User: The target is the 14 kDa phosphohistidine phosphatase from Plectus sambesii.

Target sequence: MDSVENVDIDGSGKFKYILIKVTDKTGKDSKFIVRGYGRCEFHDKIMEEVTSALGDKYTLDCVGGGKIVHHPDKKQMAVFGESQGFGQADHAKSIEILKKRYPDYSFSQEEAKE

Starting antibody Fv, numbered sequentially along each chain: VH: EVQLVQSGAEVKKPGASVKVSCKASGYTFTNFYMYWVRQAPGQGLEWIGEIYPRNGEANFNEKFKSRATLTVDTSTSTAYLELSSLRSEDTAVYYCARLGGSTYWGQGTLVTVSS VL: DIQMTQSPSSLSASVGDRVTITCKASQNVDAILAWFQQKPGKAPKGLIYSAKLLQSGVPSRFSGSGSGTDFTLTISSLQPEDFATYYCQQYLDNTLTFGQGTKVEIK

Computed backbone of the complex, before any changes:
Amino acid sequence: MDSVENVDIDGSGKFKYILIKVTDKTGKDSKFIVRGYGRCEFHDKIMEEVTSALGDKYTLDCVGGGKIVHHPDKKQMAVFGESQGFGQADHAKSIEILKKRYPDYSFSQEEAKE
Amino acid sequence: EVQLVQSGAEVKKPGASVKVSCKASGYTFTNFYMYWVRQAPGQGLEWIGEIYPRNGEANFNEKFKSRATLTVDTSTSTAYLELSSLRSEDTAVYYCARLGGSTYWGQGTLVTVSS
Amino acid sequence: DIQMTQSPSSLSASVGDRVTITCKASQNVDAILAWFQQKPGKAPKGLIYSAKLLQSGVPSRFSGSGSGTDFTLTISSLQPEDFATYYCQQYLDNTLTFGQGTKVEIK
Repeated sequence: MDSVENVDIDGSGKFKYILIKVTDKTGKDSKFIVRGYGRCEFHDKIMEEVTSALGDKYTLDCVGGGKIVHHPDKKQMAVFGESQGFGQADHAKSIEILKKRYPDYSFSQEEAKE
Repeated sequence: EVQLVQSGAEVKKPGASVKVSCKASGYTFTNFYMYWVRQAPGQGLEWIGEIYPRNGEANFNEKFKSRATLTVDTSTSTAYLELSSLRSEDTAVYYCARLGGSTYWGQGTLVTVSS
Repeated sequence: DIQMTQSPSSLSASVGDRVTITCKASQNVDAILAWFQQKPGKAPKGLIYSAKLLQSGVPSRFSGSGSGTDFTLTISSLQPEDFATYYCQQYLDNTLTFGQGTKVEIK
């Protein structure tokens, strides 16, 4: 489980993201991970790519989606919205995970103009 | 534990309206689109429209835009389909559904339109 | 609108057979495609989402493949409970279109 990155997202810009529960095949160990890429026009594509990379070793459950606006120059992230197919993610949980990777950032659950 | 429970069967005359309810339980109603699909006897599945309960925005199959209304009551976690100006070809089982990565369907509501 | 065309319309097969059903979209739907199973008098049941991802609880004998316009549902070894009608469905851009269905019957 430790070899699975908690966060893998684009370094800047506005892109779709999903929140995924990863469970090992024994069912004993699980965690949530965040994935989001501007190259993926659809949330489903993100899930397909993550499943291709991890699905042999882990059970993956997408528990919601949304969008991220990543402003590295201001150390800010907005985490908001929903996926039509996967529903709205618990953005507070996503932010908890993101804060560990980006501890000096400010986060919001609303798209801000800046 | 997710359940979608629909209202009972309806018999209507041509020109009337029908309103079908769909009560959701076991999940956060406002986080997922609700879809409406019908199936005429011996026929395939036909999408009517969808609604996002958080903001009430709906999209419709062009075929139904002029006659269908989708609403929600978030306080009761209930979605509604209203279809007006009924014709005999509207005889079908009407389903509500949550579609996507996890799928759940209501039990269906038979609407019979006959003179 | 995006039209979905399934092939074949019906087929007869025996328990243990490998069954393949195809679905063609009139325009590119990427991988935004689902497969459903329906038995007479029952609501449909989801099998596949995102073209090839299994819904929870779906047996591994079911698999999906394809992207763009051409998609396939495969049942690797048909079981008695698999005799049903199968539908593909695209869900791109806040629209849904179902294929006309494929009836899988006992030979």

Reply: All structures here are computed rather than measured, as is every verdict on whether a swap strengthens, weakens or preserves binding.

User: Heavy N31 lies against target Q88 with a backbone hydrogen bond, and light A31 grazes target E48. Does heavy N31D + light A31I hurt predicted binding?

Reply: No, it is predicted to help, and this mutant becomes the parent. Heavy D31 keeps the same contacts, while light I31 reaches target D44, K45 and E48, and light D30 gains a salt bridge to K45. Fuller coverage of that helix is the likely benefit, though neither swap is tested alone.

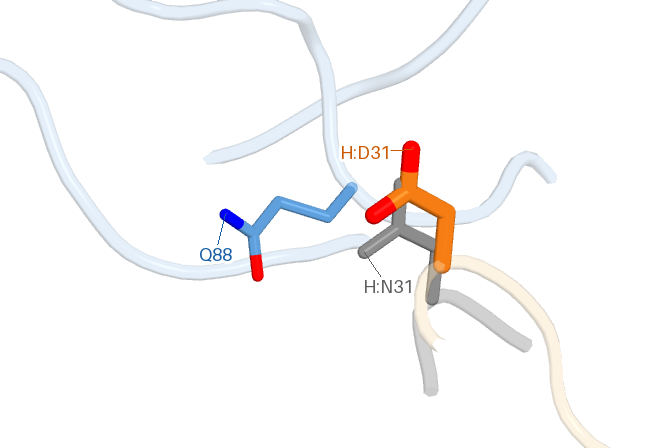
Heavy N31D beside target Q88, with the old side chain gray, the new one orange and the target blue. The close-ups each come from a single predicted structure, whose polar contacts are dashed; some don't hold up in repeat predictions, and the text doesn't count them.

User: Heavy L99 only brushes target G85, as light N94 does target Q84. Does heavy L99R + light N94G show enhanced affinity over the parent?

Reply: Yes, predicted affinity is enhanced, and both swaps carry forward. Heavy R99 rests against G85, the backbone of light G94 hydrogen-bonds to Q84, and the backbone bond to G85 moves from heavy G101 to G100. A closer fit around this target loop may explain the gain.

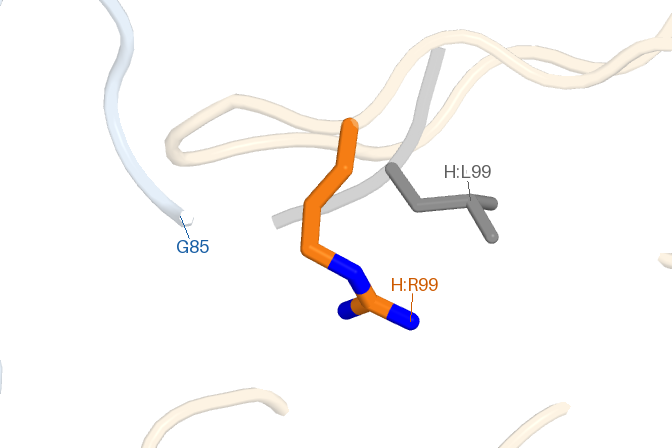
Heavy L99R beside target G85.

User: Heavy Y33 leans on target Q84, and heavy G101 skims target G85 and F86. Is heavy Y33V + G101K worse at binding than the parent?

Reply: Yes, it is predicted to be far worse, with no reliable placement on the target. Losing the ring or crowding in a lysine could each be responsible.

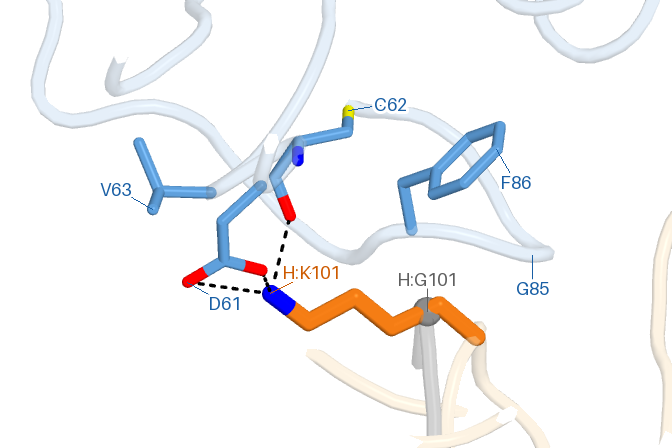
Heavy G101K with target D61, C62, V63, G85 and F86.

User: Light S50 sits against target D44 and hydrogen-bonds to it. Does heavy Y33H + light S50K, again changing the ring beside Q84, hurt binding?

Reply: Yes, the prediction is much poorer, and the binding mode is uncertain. Lysine complements aspartate in charge but may be too long for serine's place. The histidine could also be at fault.

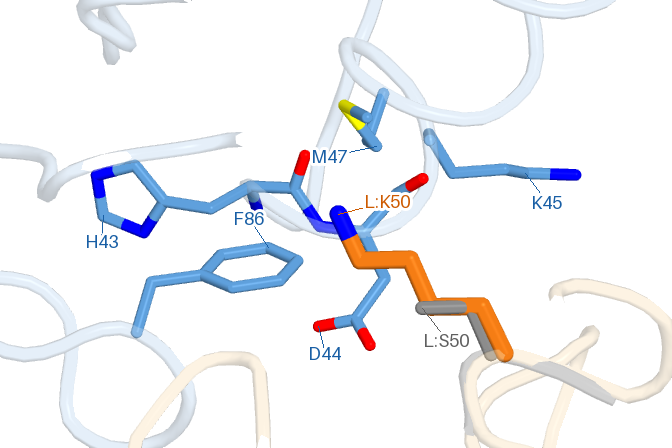
Light S50K laid onto the parent's pose, near target H43, D44, K45, M47 and F86.

User: Heavy G100 bonds to the backbone of target G85, and light K52 forms a salt bridge with target E48. Does heavy G100V + light K52Y enhance affinity?

Reply: No, computed affinity is greatly diminished. Heavy V100 and light Y52 still touch G85 and E48, but the backbone bond and salt bridge disappear, and light Y91 loses its packing against target D44. Simple contact seems a poor substitute for those polar interactions.

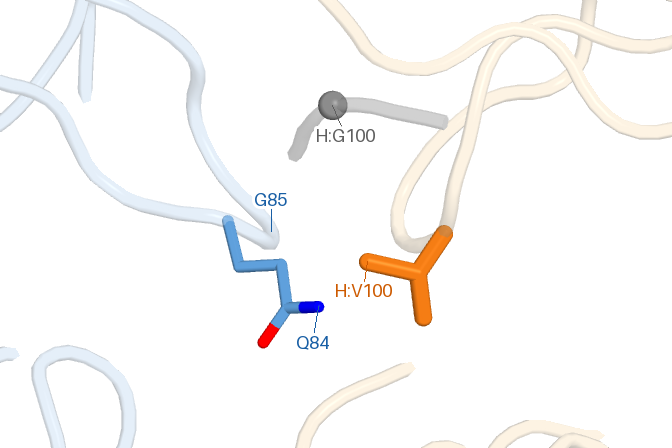
Heavy G100V near target Q84 and G85, with the parent laid onto the new pose.

User: Light D30 and L92 both touch target F42, and D30 also contacts and pairs with target K45. Is light D30E + L92F a worse binder?

Reply: Yes, far worse in the model, which finds no trustworthy complex. Both swaps preserve chemical character while adding size, so crowding around F42 is one possibility.

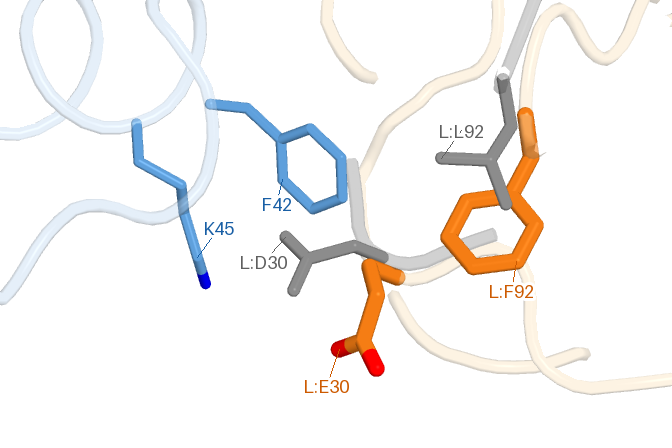
Light D30E + L92F laid onto the parent's pose, near target F42 and K45.

User: Light Y91 lies against target D44 and hydrogen-bonds to it, while heavy Y33 contacts target Q84. Does heavy Y33L + light Y91W hurt binding?

Reply: Yes, it is predicted to hurt badly, leaving no dependable pose. Tryptophan is bulkier and lacks the hydroxyl that suits an aspartate partner, while leucine lacks the flat ring. Either could matter.

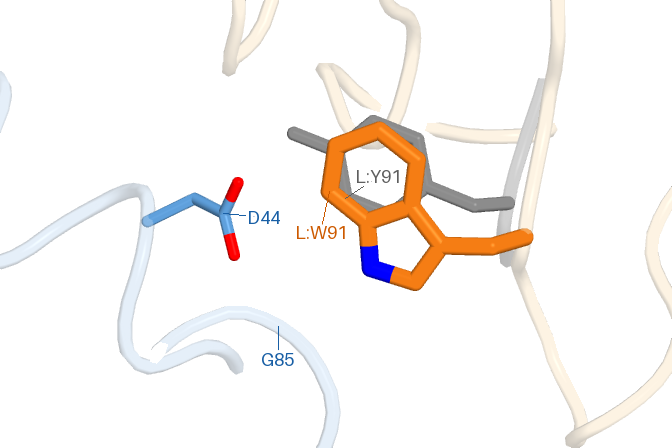
Light Y91W with target D44 and G85.

User: Light Y49, a framework residue, rests on target F86, which heavy G101 only brushes. Does heavy G101A + light Y49L enhance affinity?

Reply: No, predicted affinity is comparable, so the parent stays. Light L49 still meets F86, and heavy A101 grazes target C62 and F86. Heavy Y52 gains a hydrogen bond to target Q88, while light L53 loses contact with target T51. Leucine apparently covers F86 adequately in this pairing.

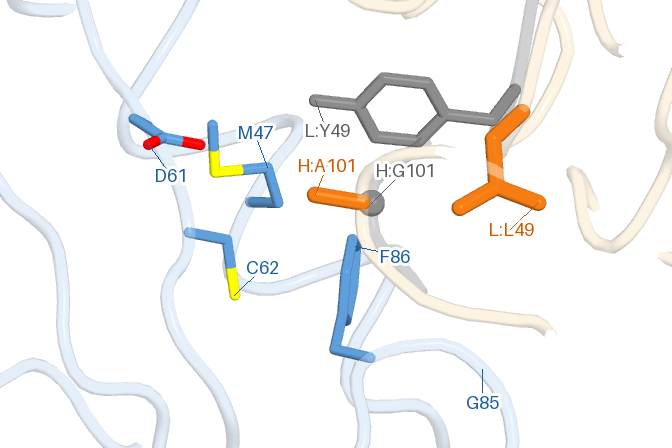
Light Y49L + heavy G101A with target M47, D61, C62, G85 and F86.

User: Light I32 nestles against target F42 and D44, and heavy Y33 against target Q84. Is heavy Y33N + light I32G worse than the parent?

Reply: Yes, it is predicted to be worse, and the antibody shifts. Light G32 scarcely reaches D44, and heavy N33 skims target F86, G87 and Q88. Heavy D31 leaves Q88 and nears the like-charged target D90, while heavy F32 trades F86 for target D61 and V63. Shrinking both side chains probably removes support for the original orientation.

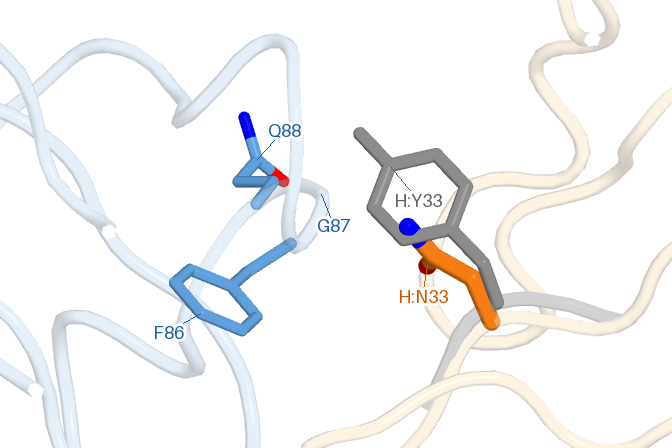
Heavy Y33N near target F86, G87 and Q88, with the parent laid onto the new pose.

User: Light L92 contacts target F42, and light D93 is just within reach of target Q84. Does light L92F + D93E hurt binding?

Reply: No, predicted binding is essentially unchanged, and the parent stays. Light F92 keeps the F42 contact, and E93 grazes F42 and Q84. Light L53 and Y91 pick up target E48 and G85 respectively, while light D30 loses packing against K45. Phenylalanine can evidently fit, which casts suspicion on D30E in the earlier pairing.

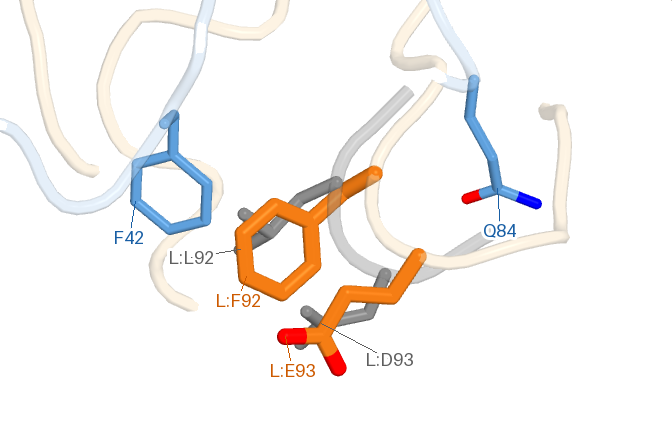
Light L92F + D93E with target F42 and Q84.

User: Light D30 pairs with target K45 beside F42, and light Y91 hydrogen-bonds to target D44. Does light D30T + Y91I enhance affinity?

Reply: No, computed affinity falls sharply, and no convincing arrangement emerges. Threonine cannot form the salt bridge and isoleucine's side chain cannot hydrogen-bond, so two polar anchors are presumably lost together.

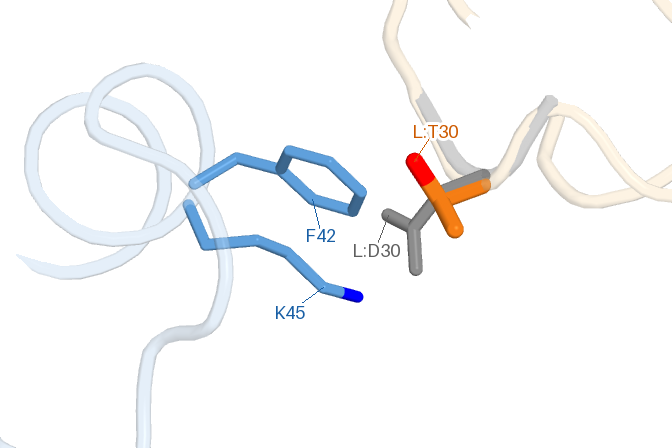
Light D30T laid onto the parent's pose, near target F42 and K45.

User: Heavy G100 has its backbone bond to target G85, and light L92 touches target F42. Is heavy G100K + light L92F a worse binder?

Reply: Yes, the prediction is worse. Heavy K100 contacts target V63, the G85 bond returns to heavy G101, and heavy D31 loses packing against target Q88. Light F92 still meets F42 and was tolerated alongside D93E, so the lysine is the likelier cause, perhaps by rearranging the loop.

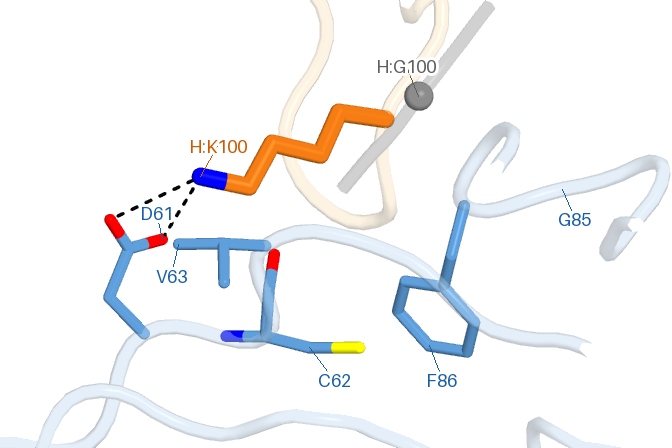
Heavy G100K with target D61, C62, V63, G85 and F86.

User: Heavy G101 makes only glancing contact with target G85 and F86, and light K52 touches and pairs with target E48. Does heavy G101S + light K52R hurt binding?

Reply: No, it is predicted to help, giving a new parent. Heavy S101 hydrogen-bonds to target D61 and the backbone of C62, and lies against F86. Light R52 keeps the salt bridge, though light D30 loses packing against K45. A small hydroxyl reaching new polar partners plausibly drives the gain, but arginine may contribute.

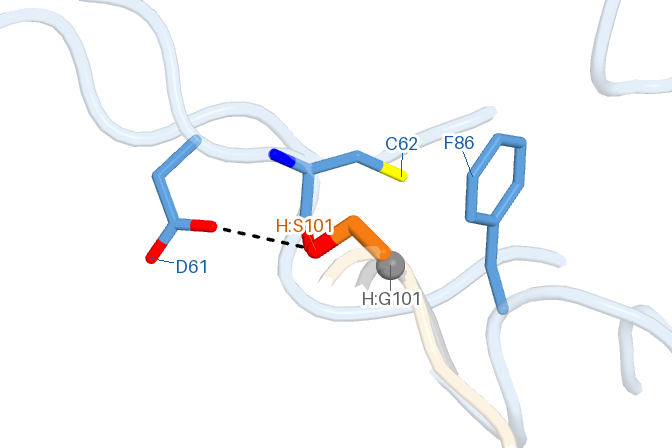
Heavy G101S with target D61, C62 and F86.

User: Light I31 spans target D44, K45 and E48, and heavy G100 bonds to target G85. Does heavy G100L + light I31E enhance affinity?

Reply: No, predicted affinity is much diminished, with no credible docking. Glutamate would face two acidic residues, and leucine adds bulk where valine and lysine also accompanied losses.

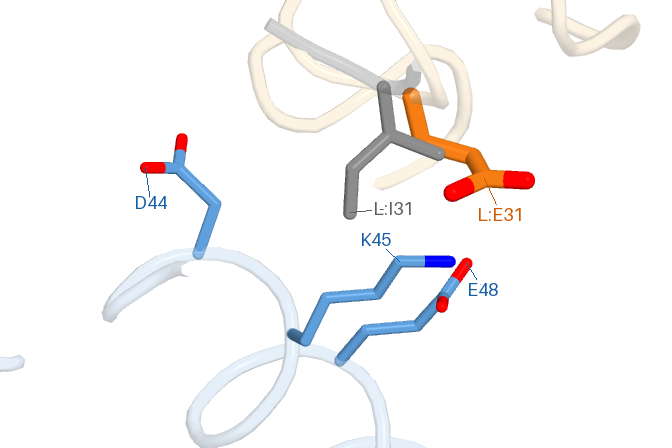
Light I31E laid onto the parent's pose, near target D44, K45 and E48.

User: Heavy F32 covers target F86 and G87, and light L53 covers target M47 and T51. Is heavy F32I + light L53R worse than the parent?

Reply: Yes, it is modelled as far worse. Heavy I32 only grazes G87, and heavy D31 loses packing against target Q88. Light R53 keeps T51 and forms a salt bridge with E48 but gives up M47, while light D30 regains packing against K45. These gains apparently cannot repay the lost hydrophobic contacts.

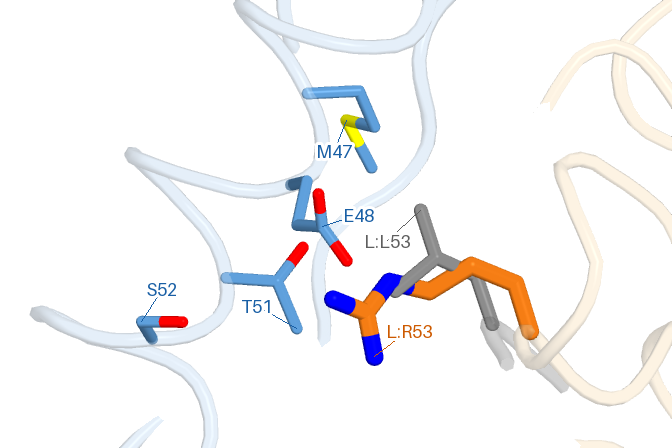
Light L53R with target M47, E48, T51 and S52.

User: Heavy D31 touches target Q88 and bonds to its backbone, and the backbone of light G94 bonds to target Q84. Does heavy D31S + light G94Q hurt binding?

Reply: No, it is predicted to help, and this becomes the parent. Heavy S31 keeps both Q88 interactions, while light Q94 loses the hydrogen bond and merely brushes Q84. The contacts do not explain the improvement.

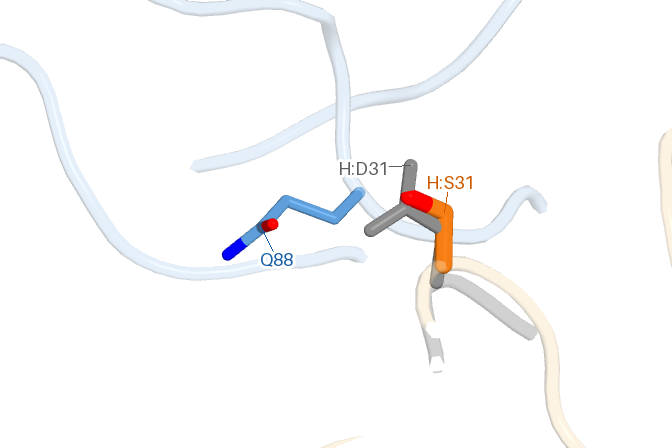
Heavy D31S beside target Q88.

User: Heavy S31 holds target Q88, and heavy Y52 rests against target E82. Does heavy S31N + Y52F enhance affinity?

Reply: No, computed affinity drops steeply, and the pose moves. Heavy N31 now hydrogen-bonds to target D44 and touches F86, heavy F52 skims target M47, T51 and L60, and heavy F32 leaves G87. Asparagine held Q88 in the starting design, so the missing tyrosine hydroxyl is the stronger suspect, although the parent's contacts do not show why.

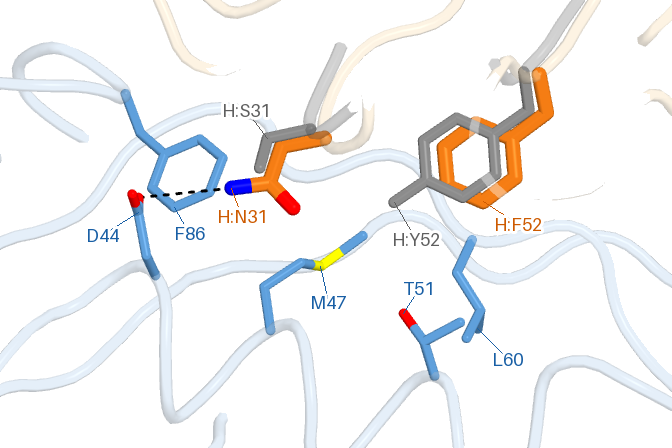
Heavy S31N + Y52F near target D44, M47, T51, L60 and F86, with the parent laid onto the new pose.

User: Heavy S101 hydrogen-bonds to target D61 and C62, and light S50 to target D44. Is heavy S101T + light S50L a worse binder?

Reply: Yes, it is predicted to be far worse, and its placement is unresolved. Threonine adds a branch in a possibly tight space, and leucine removes a hydroxyl next to an acid. Their effects cannot be separated.

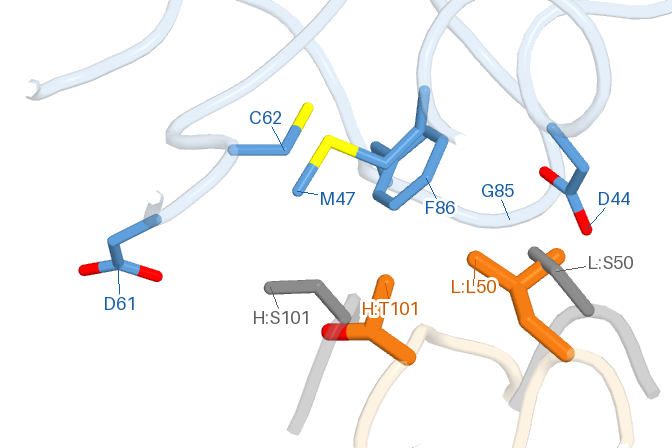
Heavy S101T + light S50L with target D44, M47, D61, C62, G85 and F86.

User: Which design comes out best overall?

Reply: The current parent, which combines heavy N31S + L99R + G101S with light A31I + K52R + N94Q. It is predicted to bind far better than the start, with a confidently modelled interface.

Its sequence: VH: EVQLVQSGAEVKKPGASVKVSCKASGYTFTSFYMYWVRQAPGQGLEWIGEIYPRNGEANFNEKFKSRATLTVDTSTSTAYLELSSLRSEDTAVYYCARRGSSTYWGQGTLVTVSS VL: DIQMTQSPSSLSASVGDRVTITCKASQNVDIILAWFQQKPGKAPKGLIYSARLLQSGVPSRFSGSGSGTDFTLTISSLQPEDFATYYCQQYLDQTLTFGQGTKVEIK

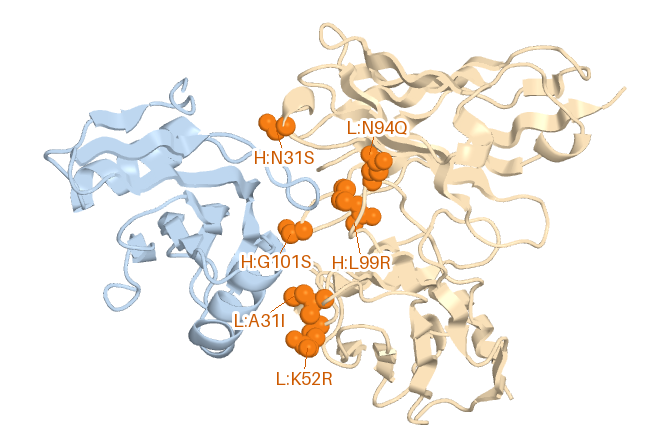
The whole final complex, with the target pale blue, the binder pale orange and side chains that differ from the start as orange spheres.

User: What does this target want from a binder?

Reply: The predictions favor a close fit to two regions. Along the target loop from E82 to Q88, they favor aromatics at heavy F32, Y33 and Y52, hydrogen bonds from heavy E50 to Q84 and R54 to Q88, and heavy R99 against G85. Backbone bonds come from heavy G100, best left as glycine, and heavy 31, where serine, aspartate and asparagine can all hold Q88. A small hydroxyl at heavy S101 reaches target D61 and C62.

Around the target helix, they favor hydroxyls at light S50 and Y91 for D44, an aspartate at light 30 for K45, and a positive charge at light 52 for E48. Hydrophobic side chains at light I31, I32, L53 and L92 cover the surface from F42 to T51. Light 49, 92, 93 and 94 appear more forgiving.

The predictions disfavor added bulk at heavy 100 or light 50, anything larger than serine at heavy 101, replacing heavy Y33 or light Y91, an acid at light 31, and trading hydrophobic coverage for an extra salt bridge. Every mutant carries two swaps, so these preferences for single positions remain inferences.